# Editing a nanobody against the molybdopterin synthase sulfur carrier subunit

The starting design was a 126-residue nanobody that sat against the molybdopterin synthase sulfur carrier subunit of Gammaproteobacteria, holding it through the third complementarity-determining region (CDR3). All structures and binding effects described here are model predictions, and experiments might show otherwise.

Target sequence: MIQVNYFARYRELLGSEQETLQWEPALASLRDLRERLVSRGELWAQTLGQANLMCARNQALCTLDEPLCDGDDIAFFPPVTGG

Starting design: EVQLVESGGGLVQPGGSLRLSCAASGRISSNNPMAWYRQAPGKGRELVAGISGDGSTSYADSVKGRFTISRDNAKNTLYLQMNSLRPEDTAVYYCAAGFAGLSLSYVNDPSYMAYWGQGTLVTVSS

The predicted pose of the binder on its target:
């Protein structure tokens, strides 16, 4: 199982702060995970499909190329906006 | 599992000083930005001070010159030195941390803070 957390505006738009997904070999990277979530429908695609999306794996900022392993704790959040 | 445990709160007279501590455990390191927030009765949480992984700091205007944020990476502990305390500083003070690698700009919005302590009460009264 992997845990996925949504922060800031993503949490508000998706109406969820956390969910658990079953890991499988097809989910080999955070990019694969993001694509799985985006495929759920228009709300998910509009929210998590942004080019400047930020992500973290196991409490550390990373890129979408980061390998995803069973048991990982993943977060997605928007960057802070320029002021 | 990450835990943040605040200590050092209490009752102090106006003009006095207190030093708050926040012991971090688990995977918190010097690369995690950390901050002190406070919440007065009936108000929202507001940023007091933040410190980033590179040691850069920020302060709310209301505490500049009076409060100093610091951390001891060897002890994995965040500090807030509070001098010249005023009655309006009365609040529950919370330690918070973001994900490692986030910049200081993320500490200004509590919705980006991934970890929170239980809070420690500071009361400033004459």
């Amino acid at each position: 199982m992997i845990q996925v957390n949504y922060f800031a505006r993503y949490r508000e738009l998706l109406g969820s702060e956390q969910e658990t997904l079953q890991w499988e070999p097809a989910l080999a990277s955070l990019r694969d995970l993001r694509e799985r979530l985006v495929s759920r429908g228009e709300l998910w695609a509009q929210t998590l499909g942004q080019a400047n999306l930020m992500c973290a794996r196991n409490q550390a900022l990373c890129t979408l190329d980061e390998p995803l392993c069973d048991g990982d704790d993943i977060a997605f959040f928007p960057p802070v906006t320029g002021g | 599992e990450v835990q943040l445990v605040e200590s050092g709160g209490g009752l102090v007279q106006p003009g006095g000083s207190l030093r708050l501590s926040c012991a971090a455990s688990g995977r918190i390191s010097s690369n995690n930005p950390m901050a002190w927030y406070r919440q007065a009765p009936g108000k929202g949480r507001e940023l007091v001070a933040g410190i980033s992984g590179d040691g850069s700091t920020s302060y709310a205007d209301s505490v500049k010159g009076r409060f100093t944020i610091s951390r001891d990476n060897a002890k994995n502990t965040l500090y807030l030195q509070m001098n010249s305390l005023r009655p309006e500083d009365t609040a529950v003070y919370y330690c918070a941390a973001g994900f490692a690698g986030l910049s200081l700009s993320y500490v200004n919005d509590p919705s980006y803070m991934a970890y929170w302590g239980q809070g420690t009460l500071v009361t400033v009264s004459s």

Residues are numbered sequentially along each chain, without an antibody numbering scheme.

The binder's Phe99 lay in a largely hydrophobic patch formed by target Phe7, Ala56, Gln59, Ala75 and Phe77. Beside it, binder Ala100 made backbone hydrogen bonds with target Gln59 and Leu61. Binder Tyr106 and Tyr112 covered the target stretch from Phe77 to Val80 and hydrogen-bonded to its backbone. Binder Ser111, Ala114 and Tyr115 rested on target Ala8, Phe7 and Gln59, respectively.

Each candidate was made from the best design so far, called the baseline. Edits always refer to binder residues.

## Ser105Glu/Tyr115Asn

In CDR3, Ser105 only grazed target Val80, while Tyr115 lay against target Gln59. Relative to the starting design, Ser105Glu/Tyr115Asn was predicted to bind far better, and it became the baseline.

Glu105 packed against target Val80, and Asn115 hydrogen-bonded to target Gln59. Binder Val2 and Arg27 gained contacts with target Gln59 and Asn58, respectively, although binder Tyr106 left target Phe77. Removing the bulky ring may have let neighbouring residues approach, but neither edit was tested alone.

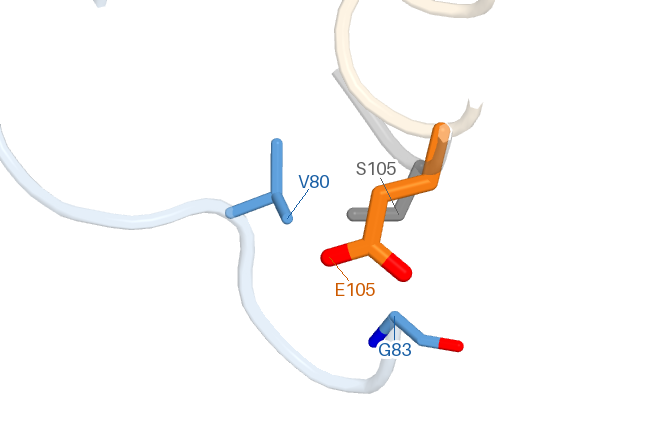
Ser105Glu is shown near target Val80 and Gly83, with the old side chain gray, the new one orange and target residues blue. Only one of the repeated predictions is pictured each time, with dashes for its possible hydrogen bonds; the text follows the consensus of the predictions, so the two can differ.

## Gly101Asp/Ser111Gly

Gly101 brushed target Leu61, and Ser111 met target Ala8 through packing and a backbone hydrogen bond. The computed comparison placed Gly101Asp/Ser111Gly far below the baseline.

Gly111 kept the hydrogen bond but lost the packing, and Asp101 gained nothing. Binder Asn32 also lost its bond to the backbone of target Gln59. A looser loop or a charge beside leucine could have been responsible.

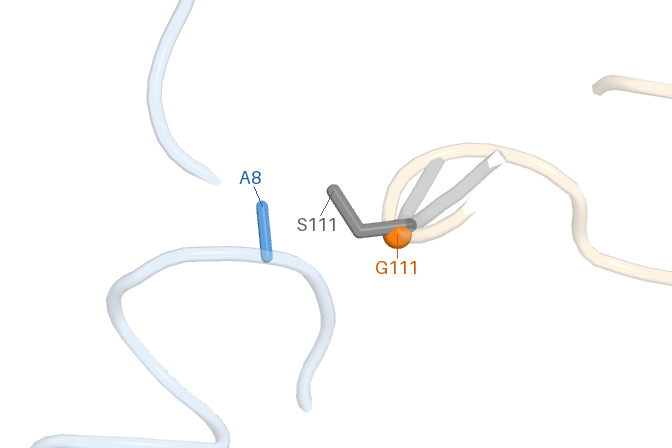
Ser111Gly is shown beside target Ala8.

## Gly101Ser/Asn115His

This candidate changed the glycine near target Leu61 and the asparagine bonded to target Gln59. Introducing Gly101Ser/Asn115His greatly lowered predicted affinity.

Ser101 packed against target Leu61, and His115 kept the hydrogen bond. However, binder Val2 lost its packing, and binder Arg27 and Asn32 lost hydrogen bonds. The larger side chains may have fitted locally while displacing other parts of the interface.

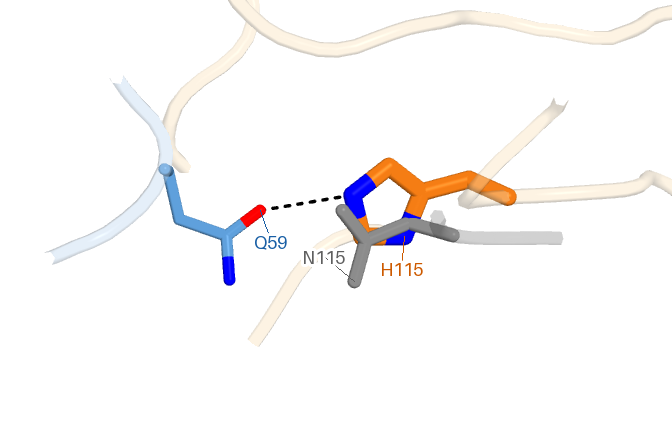
Asn115His is shown beside target Gln59.

## Ile28Leu/Tyr112Trp

Ile28 in CDR1 scarcely reached target Gln59. Tyr112 contacted target Ala8, Phe77, Pro78 and Val80 and hydrogen-bonded to the target backbone from Pro78 to Val80. With Ile28Leu/Tyr112Trp, modelled binding dropped sharply.

No reliable bound arrangement emerged. Tryptophan is bulkier than tyrosine and lacks its hydroxyl, so it plausibly disrupted these bonds, although Ile28Leu may have contributed.

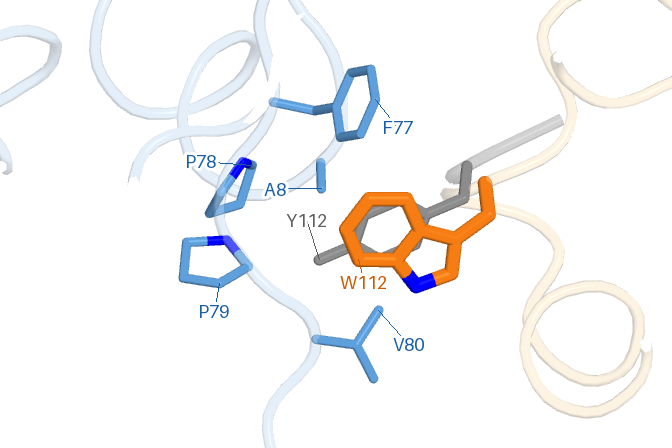
Tyr112Trp is shown with target Ala8, Phe77, Pro78, Pro79 and Val80.

## Arg27Phe/Tyr106Leu

Arg27 in CDR1 hydrogen-bonded to target Asn58 and also touched target Gln59. Tyr106 covered target Met54, Pro79 and Val80, bonding to the backbone of the last. When Arg27Phe/Tyr106Leu was introduced, the predicted verdict was severe impairment.

The binder could not be placed with confidence. Both replacements lacked side-chain hydrogen-bonding groups, suggesting that hydrophobic bulk was insufficient at one or both positions.

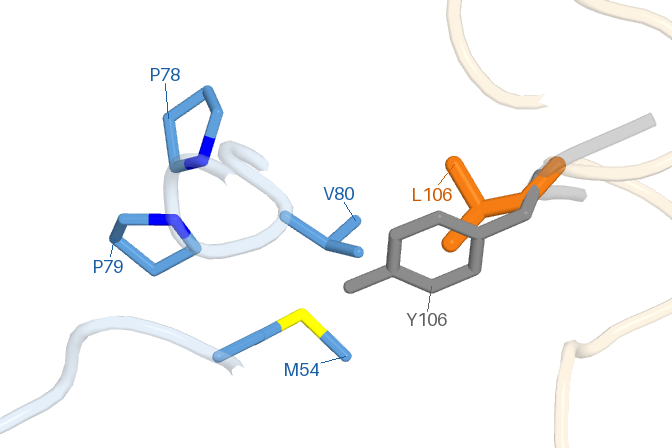
Tyr106Leu is shown with target Met54, Pro78, Pro79 and Val80.

## Ala100Val/Tyr112Met

Ala100 sat against target Ala60 where the two backbones paired, and Tyr112 held the target loop around Pro78. Relative to the baseline, Ala100Val/Tyr112Met was expected to bind far worse.

Its position on the target was uncertain. Branched valine may have crowded the paired backbones, while methionine offered neither the ring nor the hydroxyl of tyrosine.

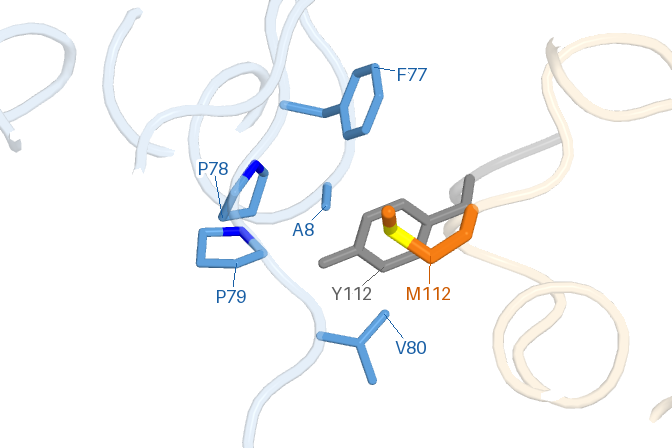
Tyr112Met is shown with target Ala8, Phe77, Pro78, Pro79 and Val80.

## Phe99Met/Tyr106His

Phe99 occupied the patch around target Phe7 and Phe77, while Tyr106 lay over target Met54, Pro79 and Val80. Against the baseline, Phe99Met/Tyr106His came out far worse in the prediction.

There was no dependable complex to inspect. Flexible methionine may have replaced a flat ring poorly, and the shorter histidine may have failed to reach the target backbone.

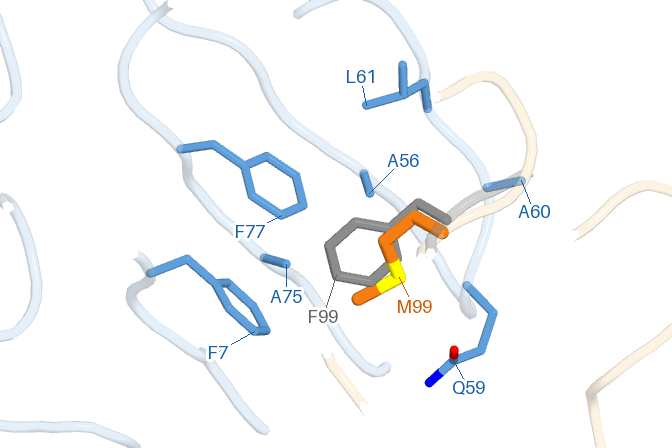
Phe99Met is shown among target residues including Phe7, Ala56, Gln59 and Phe77.

## Ser111Glu/Asn115Arg

Ser111 contacted target Ala8, and Asn115 hydrogen-bonded to target Gln59. Introducing Ser111Glu/Asn115Arg lowered predicted affinity.

Two salt bridges formed, from Glu111 to target Arg11 and from Arg115 to target Asp73. Yet Glu111 also approached the like-charged target Glu12. The bond to target Gln59 disappeared, as did binder Ala114's packing and binder Tyr112's bond to target Val80. The new charge pairs apparently did not repay these costs.

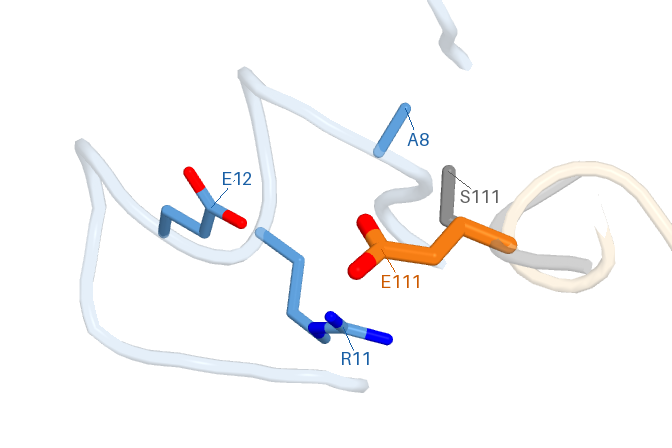
Ser111Glu is shown with target Ala8, Arg11 and Glu12.

## Asn32Val/Glu105Asn

Asn32 in CDR1 bonded to the backbone of target Gln59, and Glu105 rested on target Val80. Given Asn32Val/Glu105Asn, computed binding fell steeply.

Val32 made no lasting contact, Asn105 only skimmed target Val80, and binder Val2 and Arg27 lost contacts. Valine's side chain cannot hydrogen-bond and asparagine is shorter than glutamate, so either edit could have loosened the fit.

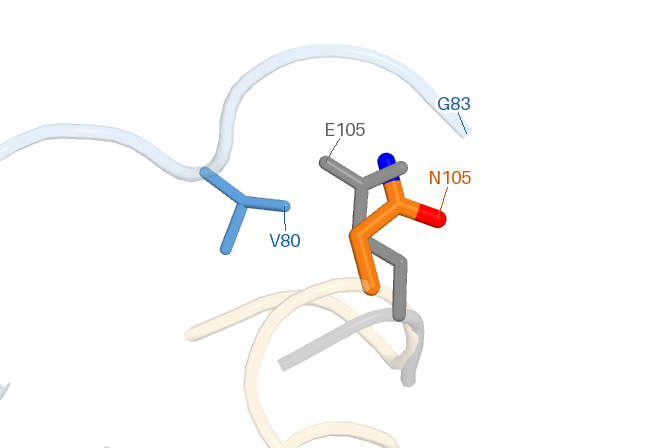
Glu105Asn is shown near target Val80 and Gly83.

## Arg27Glu/Phe99Gly

Arg27 lay along target Asn58 and Gln59, and Phe99 filled the adjoining hydrophobic patch. With Arg27Glu/Phe99Gly introduced, the prediction was a large impairment.

No trustworthy binding orientation was found. Removing the ring would be expected to leave a gap, while reversing the charge at position 27 may have added to the damage.

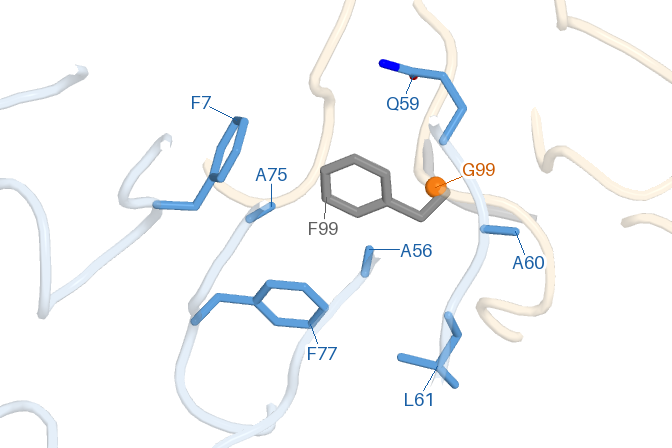
Phe99Gly, laid onto the earlier design's pose, is shown with target residues including Phe7, Ala56, Gln59 and Phe77.

## Phe99Leu/Glu105Ser

Phe99 reached across its patch to target Ala75, and Glu105 touched target Val80. Relative to the baseline, Phe99Leu/Glu105Ser was predicted to bind far worse.

Leu99 retained the rest of the patch but missed target Ala75, and Ser105 hardly met target Val80. Binder Tyr106 regained target Phe77, but binder Arg27, Asn32 and Tyr112 each lost an interaction. Both smaller side chains may have filled their sites less completely.

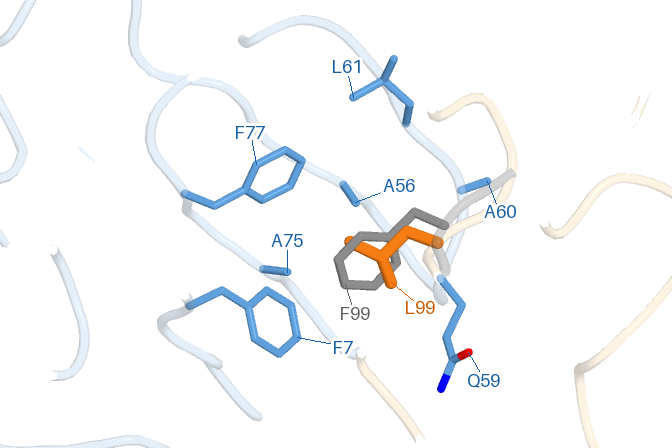
Phe99Leu is shown with target residues including Phe7, Ala56, Ala75 and Phe77.

## Phe99Leu/Leu102Phe

Phe99 and Leu102 both touched target Phe77, and Leu102 also met target Leu61. Exchanging them in Phe99Leu/Leu102Phe gave much poorer computed binding than the baseline.

The complex could not be modelled reliably. Because composition was unchanged, the result suggested that the ring's location mattered more than overall hydrophobicity.

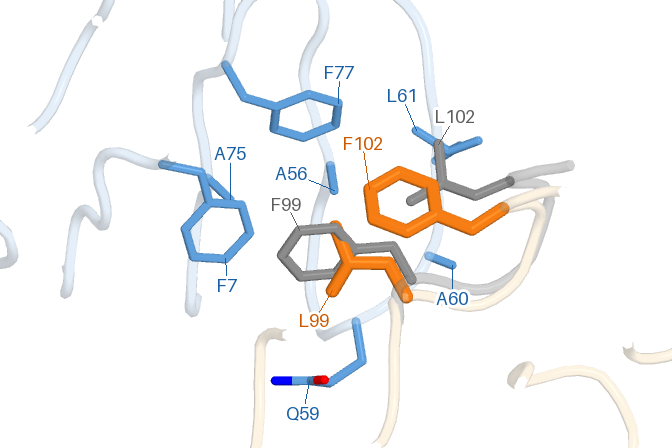
Phe99Leu/Leu102Phe is shown with target residues including Phe7, Leu61 and Phe77.

## Leu102Val/Asn108Leu

Leu102 lay against target Leu61 and Phe77, whereas Asn108, also in CDR3, had no persistent target contact. Introducing Leu102Val/Asn108Leu raised predicted affinity, and both edits were carried forward.

Val102 kept the contact with target Leu61, and Leu108 stayed off the interface. Binder Tyr106 traded target Met54 for Phe77, while binder Tyr112 lost its bond to target Val80. The loop may have settled more comfortably, but the contacts did not clearly explain the gain.

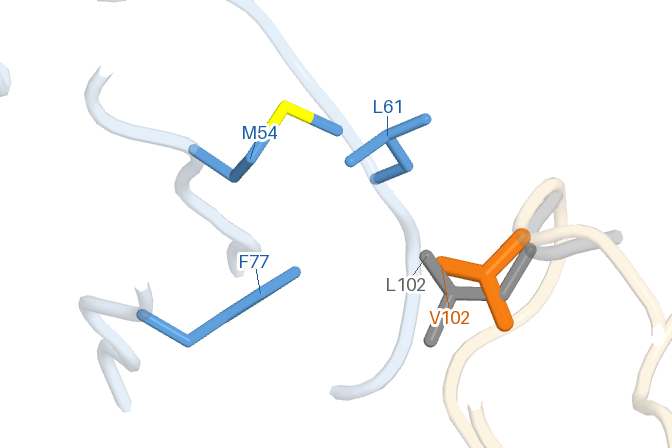
Leu102Val is shown with target Met54, Leu61 and Phe77.

## Ser111Trp/Asn115Gln

Ser111 still adjoined target Ala8, and Asn115 still bonded to target Gln59. With Ser111Trp/Asn115Gln, modelled binding dropped far below the new baseline.

Trp111 kept the existing contacts and added target Arg11, but Gln115 lost the hydrogen bond. Binder Val2 and Ala114 also lost their packing. The longer amide may have been misaligned, or the large ring may have shifted the loop.

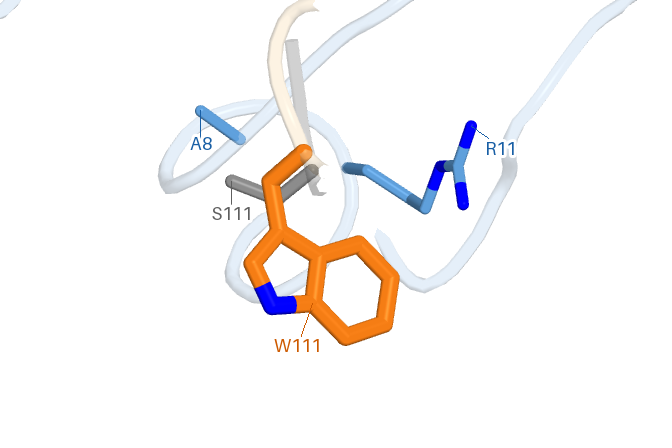
Ser111Trp is shown with target Ala8 and Arg11.

## Ser52Gly/Gly53Ser

Neither Ser52 nor Gly53, both in CDR2, touched the target consistently. When Ser52Gly/Gly53Ser was introduced, the predicted verdict was improvement, and this candidate became the baseline.

Neither new residue engaged the target, and binder Glu105 eased away from target Val80, so the contacts offered no explanation. Moving a glycine changes where a backbone can turn easily, which may have helped indirectly.

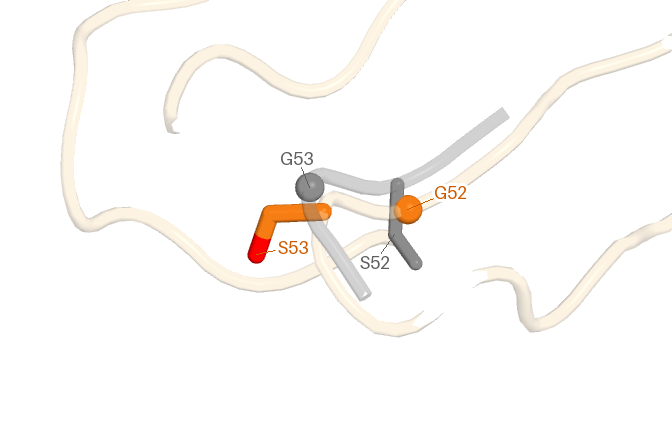
Ser52Gly/Gly53Ser is shown, with no target residue close enough to be drawn.

## Arg27Lys/Phe99Gln

Arg27 leaned on target Asn58 and Gln59, and Phe99 remained in its hydrophobic patch. Relative to the baseline, Arg27Lys/Phe99Gln was expected to bind far worse.

Lys27 made no stable contact despite keeping the charge, and Gln99 lost target Phe7 and Ala75. Binder Val2 also disengaged, although binder Glu105 regained target Val80. A polar amide probably suited the patch poorly, and lysine lacked arginine's broad, flat end group.

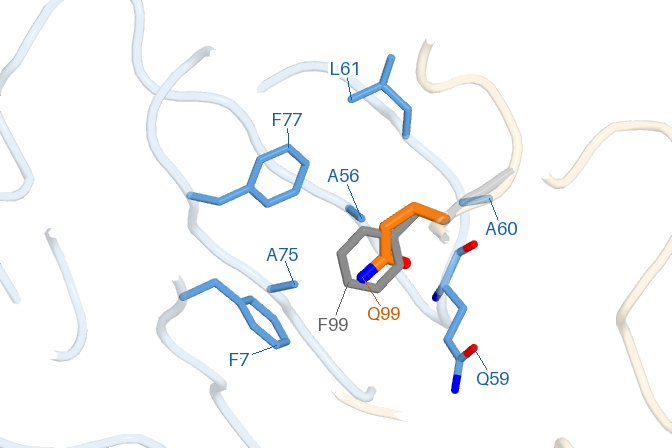
Phe99Gln is shown with target residues including Phe7, Ala56, Ala75 and Phe77.

## Asn32Gln/Glu105Ser

In this baseline, Asn32 and Glu105 only brushed target Gln59 and Val80, respectively. The computed comparison put Asn32Gln/Glu105Ser below the baseline.

Both replacements made similarly faint contacts, but binder Val2 and Arg27 lost their packing around target Asn58 and Gln59. The cost therefore appeared to be indirect, perhaps through a shift in how the binder sat.

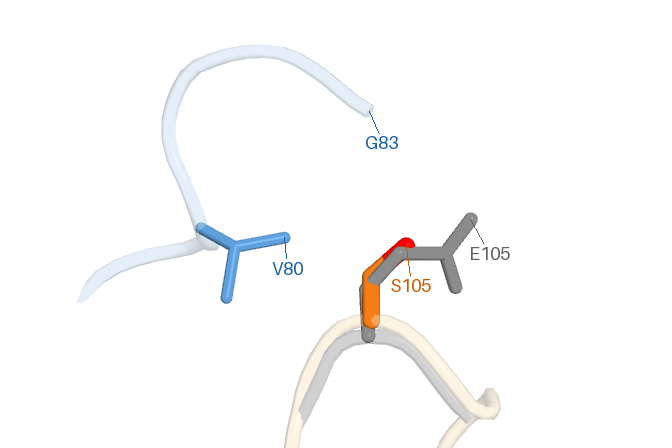
Glu105Ser is shown near target Val80 and Gly83.

## Ser52Gly/Gly53Ser/Leu102Val/Ser105Glu/Asn108Leu/Tyr115Asn

The best design overall combined the three retained pairs of edits. It was predicted to bind far better than the starting design, with a confidently modelled interface in which binder Val102 touched both target Leu61 and Phe77.

Final design: EVQLVESGGGLVQPGGSLRLSCAASGRISSNNPMAWYRQAPGKGRELVAGIGSDGSTSYADSVKGRFTISRDNAKNTLYLQMNSLRPEDTAVYYCAAGFAGVSLEYVLDPSYMANWGQGTLVTVSS

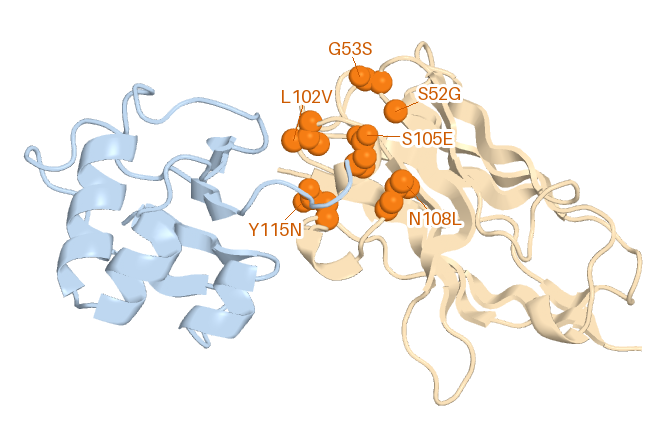
The whole final complex is shown with the target pale blue, the binder pale orange and side chains that differ from the start as orange spheres.

## What this target wants from a binder

The predictions favored an aromatic core in CDR3: phenylalanine at binder position 99 for the patch around target Phe7 and Phe77, and tyrosines at 106 and 112 to pack against and hydrogen-bond with the target loop from Pro78 to Val80. Every candidate that replaced one of these fared far worse, although edits always came in pairs, so individual effects remain inferences.

Around that core, the predictions favored compact binder residues: alanine at 100 for backbone pairing, glycine at 101, valine at 102 against target Leu61, and serine at 111 against target Ala8. The target's polar Asn58 and Gln59 were best met by binder Arg27 and Asn115, with Val2 and Asn32 nearby. Binder Glu105 was favored as well, as were Gly52, Ser53 and Leu108 away from the interface.

The predictions argued against shrinking or relocating the aromatic rings, replacing the short amide at binder position 115 with larger side chains, and adding salt bridges or bulk at the expense of existing contacts.